# Reading a nanobody interface on a DUF4258 protein

A glutamate on a loop of the target, a DUF4258 domain-containing protein, sits where the starting nanobody's CDR1, CDR2 and framework meet. All structures and outcomes here are computed, and none was measured at the bench.

Target: MASHQRTYKNIVFTKHAAERMALRSIADHSVWETITYPESVKSEQKQSKRYIKTINGRRHFVVASYLPAEKKYLVVSTWIRGEDDRVPLAWTLITLPFKLLWKIALFIIKRISKL

Starting nanobody: QVQLQESGGGLVQAGGSLRLSCAASGNSDNIVYNGWYRQAPGKERELVASIIDDEYINYADSVKGRFTISRDNAKNTVYLQMNSLKPEDTAVYYCAALALGYDGPGSYYGVDAYYWGQGTQVTVSS

Numbering runs sequentially along each chain, without an antibody scheme. That glutamate is target E70. Every change is made in the binder, on the best design so far, called the template.

## CDR2 and CDR3 across the site

What happens with I52M in CDR2 and Y108F in CDR3? The pair is predicted to be severely damaging. In the template, I52 rests against target V12 and L74, and Y108 against target W79. The variant cannot be placed reliably, so its contacts offer no explanation.

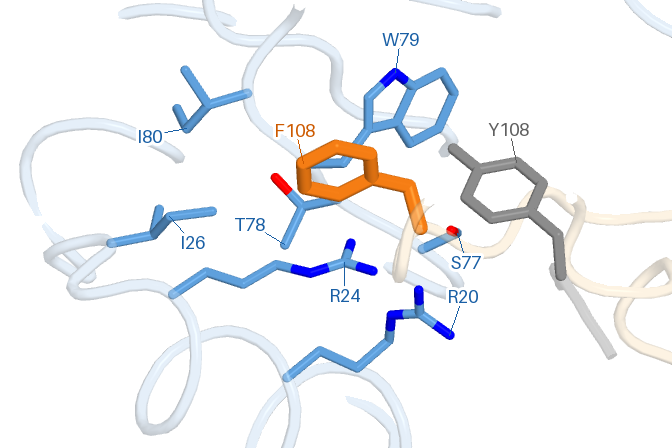
Y108F, overlaid on the earlier pose near target S77 and W79, with the old side chain gray, the new one orange and target residues blue. These views use one predicted model apiece and draw its polar contacts as dashes; the text goes by what most predictions agree on, which may be fewer bonds.

How do Y33K in CDR1, E55D in CDR2 and A113D in CDR3 fare? They are predicted to be advantageous, and this variant becomes the template. K33 replaces tyrosine's packing and hydrogen bond with a salt bridge to target E70. D55 keeps the bridge to target R6, while D113 turns simple contact with target K46 into another. Matching charges probably helps, though no change is isolated.

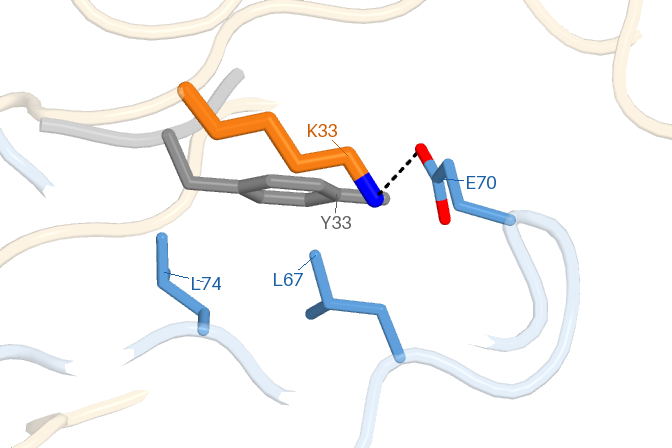
Y33K beside target L67, E70 and L74.

Do D53E in CDR2 and V111I in CDR3 matter? They are predicted to be tolerated, with no clear difference, so the template stays. E53 still pairs with target R6. I111 packs more widely, against target S48, S65 and V76, but backbone hydrogen bonds from both positions disappear, as does binder D112's bridge to target K46. Gains and losses may cancel.

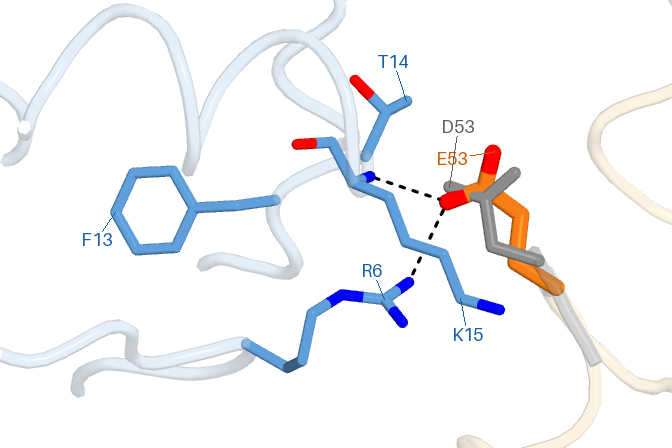
D53E beside target R6, T14 and K15.

What of S50D in CDR2 with Y108T and D113S in CDR3? This set is predicted to be very damaging, and no dependable pose emerges. Aspartate could repel target E70, the hydrogen-bond partner of binder S50. Threonine lacks tyrosine's reach toward target E44, R50 and W79, and serine cannot form a salt bridge with target K46. Any of these might contribute.

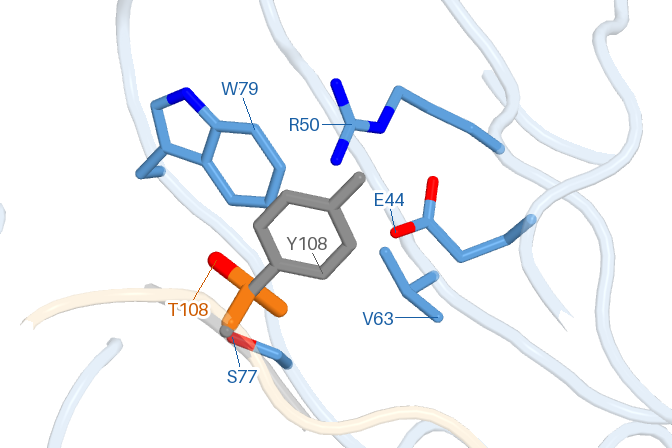
Y108T among target E44, R50 and W79.

What follows from I52P in CDR2 and D113E in CDR3? The result is predicted to be strongly damaging, with the binder's placement uncertain. Glutamate keeps the charge that faced target K46, though on a longer arm. Proline may distort the backbone beside target V12 and L74.

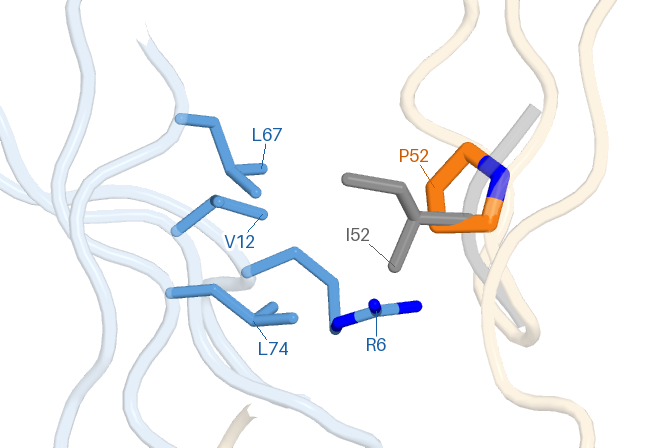
I52P, overlaid on the earlier pose near target V12 and L74.

## Around target E70, V12 and R6

How does S50H in CDR2 combine with G101N in CDR3? Together they are predicted to be highly damaging. H50 still hydrogen-bonds to target E70, but binder K33 and framework L47 lose their contacts with that glutamate, suggesting crowding by the ring. N101 finds no lasting partner where glycine grazed target Q45.

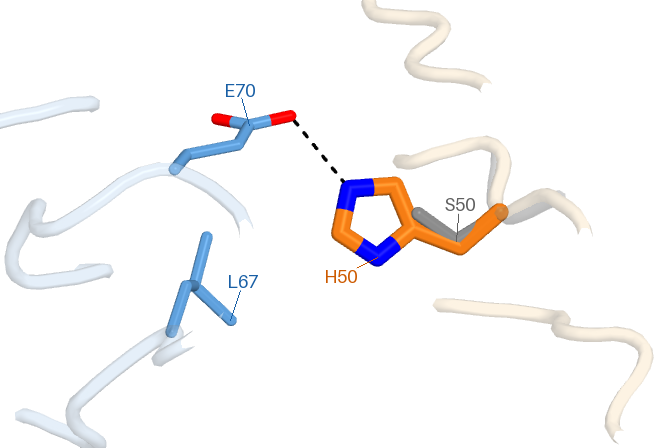
S50H near target L67 and E70, with the old binder overlaid on the new pose.

What do two arginines, Y56R in CDR2 and L98R in CDR3, bring? They are predicted to be severely damaging and leave no trustworthy pose. In the template, Y56 lies against target T7, V12 and K72, and L98 brushes target L67 and L74. Positive charge plausibly suits neither the lysine nor the nonpolar neighbors.

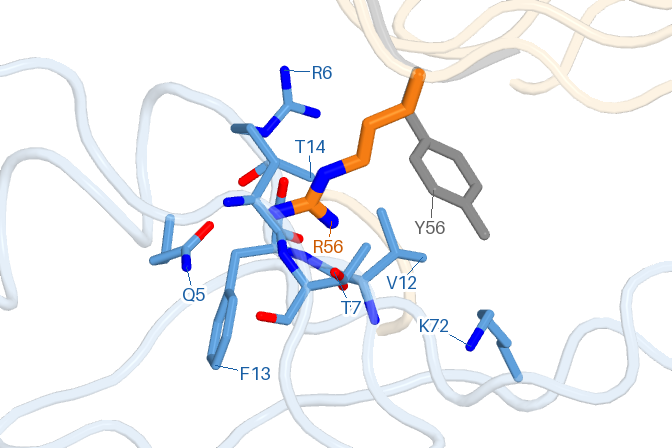
Y56R, overlaid on the earlier pose near target T7, V12 and K72.

And D53L with N58T, both in CDR2? This variant is predicted to be damaging. Leucine gives up the salt bridge to target R6 and the hydrogen bonds to target K15, and only skims the nearby surface. T58 still touches target E70, so the lost polar contacts are the likelier cause.

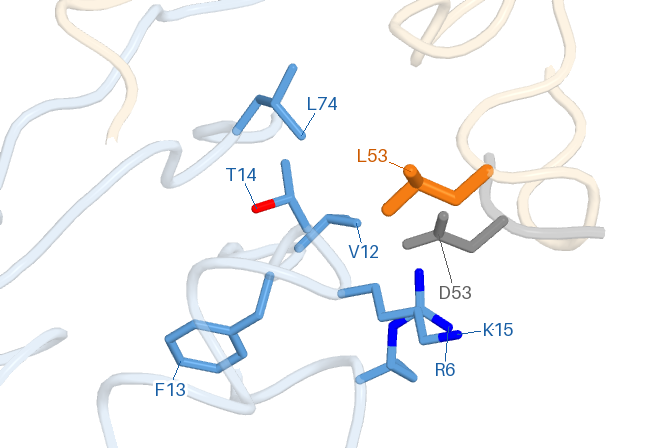
D53L among target R6, T14, K15 and L74.

Where do S50G in CDR2 and Y114F in CDR3 lead? They are predicted to be very damaging. Glycine has no hydroxyl to offer target E70, and binder D112 loses its bridge to target K46. F114 settles against target Q47, where tyrosine only grazed target L67, but the added packing apparently cannot compensate.

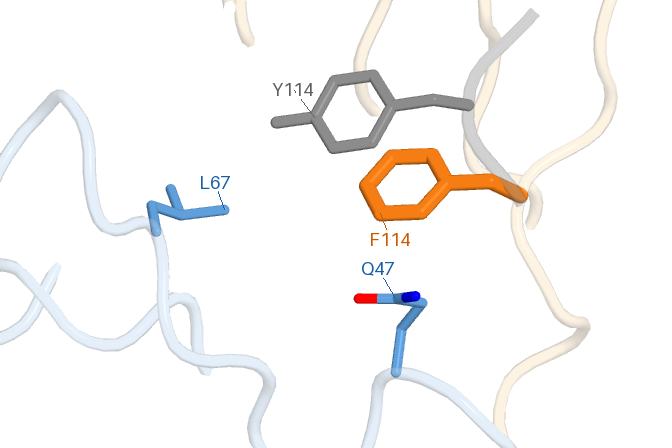
Y114F with target Q47 and L67.

What is the effect of I52W in CDR2 plus Y109S in CDR3? It is predicted to be strongly damaging, and the pose is unresolved. Tryptophan may be too large for isoleucine's place on target V12 and L74, while serine removes the ring that lay against target H16.

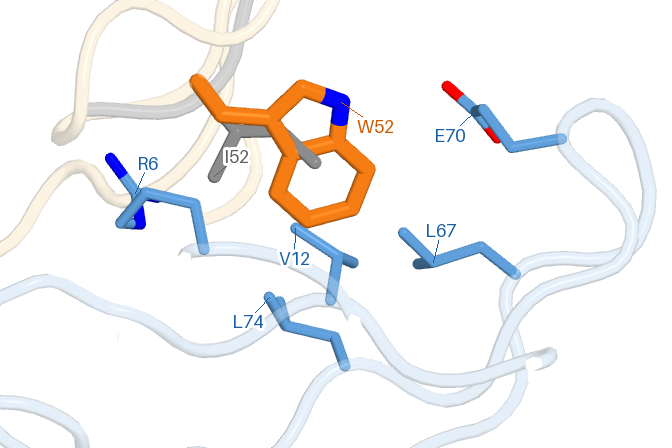
I52W, overlaid on the earlier pose near target V12, L67 and L74.

How does CDR2 respond to D53S and D55N? These changes are predicted to be highly damaging. Both salt bridges to target R6 vanish. S53 merely brushes target Q5, and N55 lies against target H4 and Q5. Polarity alone seems a poor substitute for negative charge here.

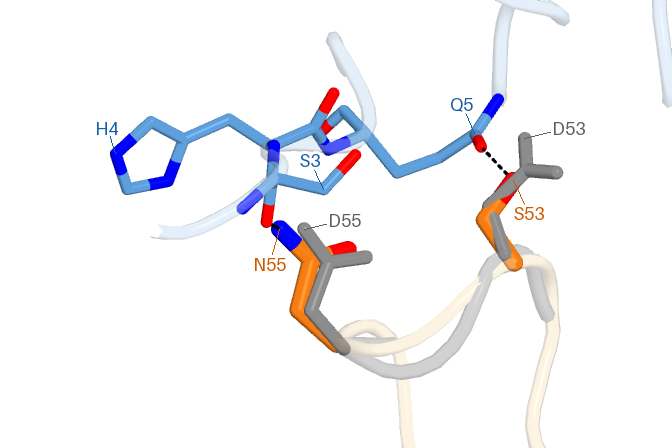
D53S and D55N near target S3, H4 and Q5, with the old binder overlaid on the new pose.

## CDR3 and neighboring CDR1

What about L98G and Y109H within CDR3? The combination is predicted to be severely damaging, with no reliable placement. Glycine removes light contact with target L67 and L74 and may loosen the loop. Histidine puts a smaller, more polar ring where tyrosine met target H16. Their effects cannot be separated.

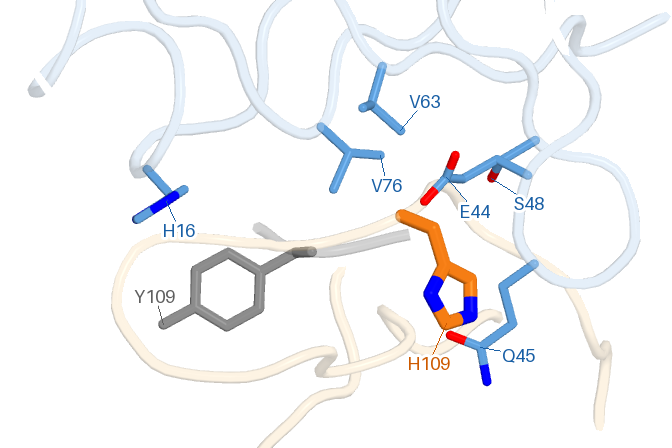
Y109H, overlaid on the earlier pose near target H16 and V76.

What comes of K33Y in CDR1 alongside Y114K in CDR3? The pair is predicted to be advantageous, and both enter the template. The restored tyrosine trades a salt bridge for a hydrogen bond to target E70 and packing on target L67 and E70. Position 114 shifts from grazing target L67 to resting on target Q47. Elsewhere, binder D54 and D55 gain bridges to target K15, and binder V111 gains a backbone hydrogen bond with target Q47. These may outweigh the losses, which include binder D112's bridge to target K46.

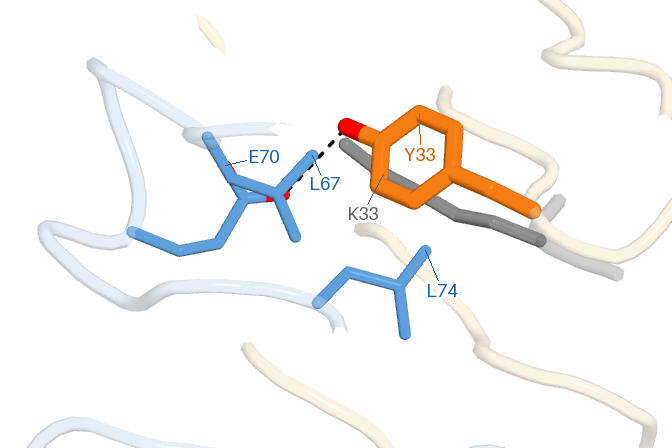
K33Y beside target L67, E70 and L74.

How do N34T in CDR1 and G110T in CDR3 compare with that template? They are predicted to be advantageous and are carried forward. Position 34 has no persistent target contact before or after. T110 fits against target E44 and Q45, which glycine hardly reached, and binder Y108 gains a hydrogen bond to target E44 and packing on target E44 and V63. Better filling is a plausible reason, although T34 could act indirectly.

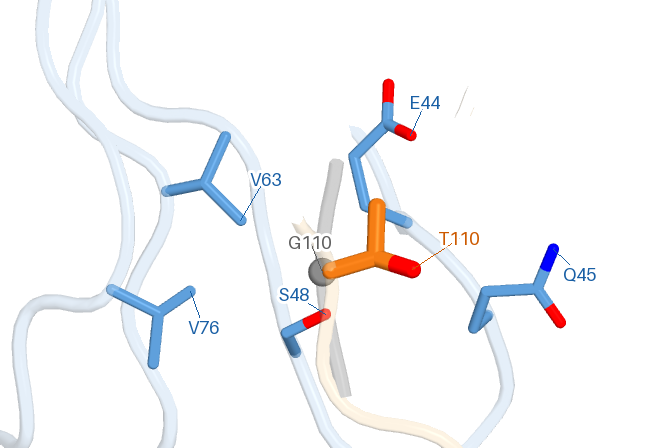
G110T among target E44, Q45 and V63.

## The rim of target E70

What do S50I and N58Q do in CDR2? They are predicted to be damaging. Isoleucine touches target E70 but cannot supply serine's hydrogen bond. Q58 leaves that glutamate and only grazes target K72, while framework L47 loses contact with target A69.

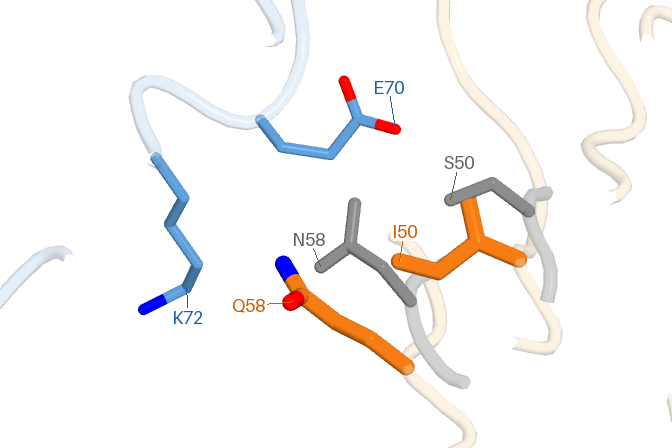
S50I and N58Q with target E70 and K72.

How do Y33R in CDR1 and S50R in CDR2 fare? They are predicted to be very damaging. Binder R50 does form a salt bridge with target E70, but R33 retains only the contact with target L67, and framework L47 comes away from target A69 and E70. The long side chains seem to disrupt more than the charge pair repays.

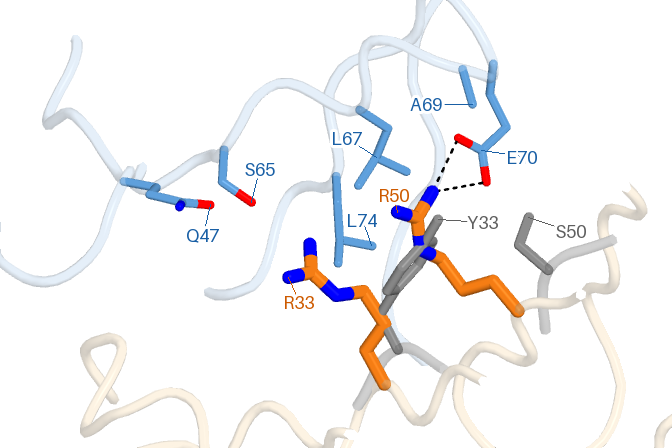
Y33R and S50R among target L67, A69 and E70.

## The whole interface

The best design carries N34T, E55D, G110T, A113D and Y114K, a set predicted to be highly advantageous over the start.

Its sequence: QVQLQESGGGLVQAGGSLRLSCAASGNSDNIVYTGWYRQAPGKERELVASIIDDDYINYADSVKGRFTISRDNAKNTVYLQMNSLKPEDTAVYYCAALALGYDGPGSYYTVDDKYWGQGTQVTVSS

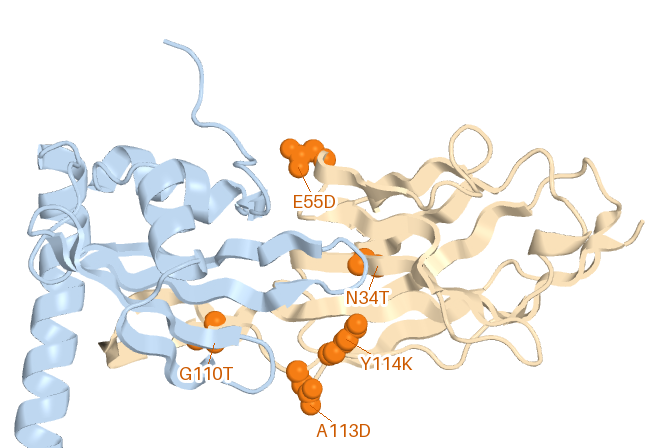
The final complex, with the target pale blue, the binder pale orange and side chains that differ from the start as orange spheres.

The predictions favor acidic side chains at binder positions 53 to 55, facing target R6 and K15, and aspartate at 113, facing target K46. Around target E70 they favor hydrogen bonds from binder Y33 and the small S50, with binder L47 and N58 packed alongside.

They also favor keeping binder I52 on target V12 and L74, and tyrosines at 56, 108 and 109. Binder T110, V111 and K114 complete the fit along target E44 to S48.

They disfavor replacing binder S50, reshaping I52 or L98, and neutralizing the acidic stretch of CDR2. Because every variant combines changes, each single-position preference remains an inference.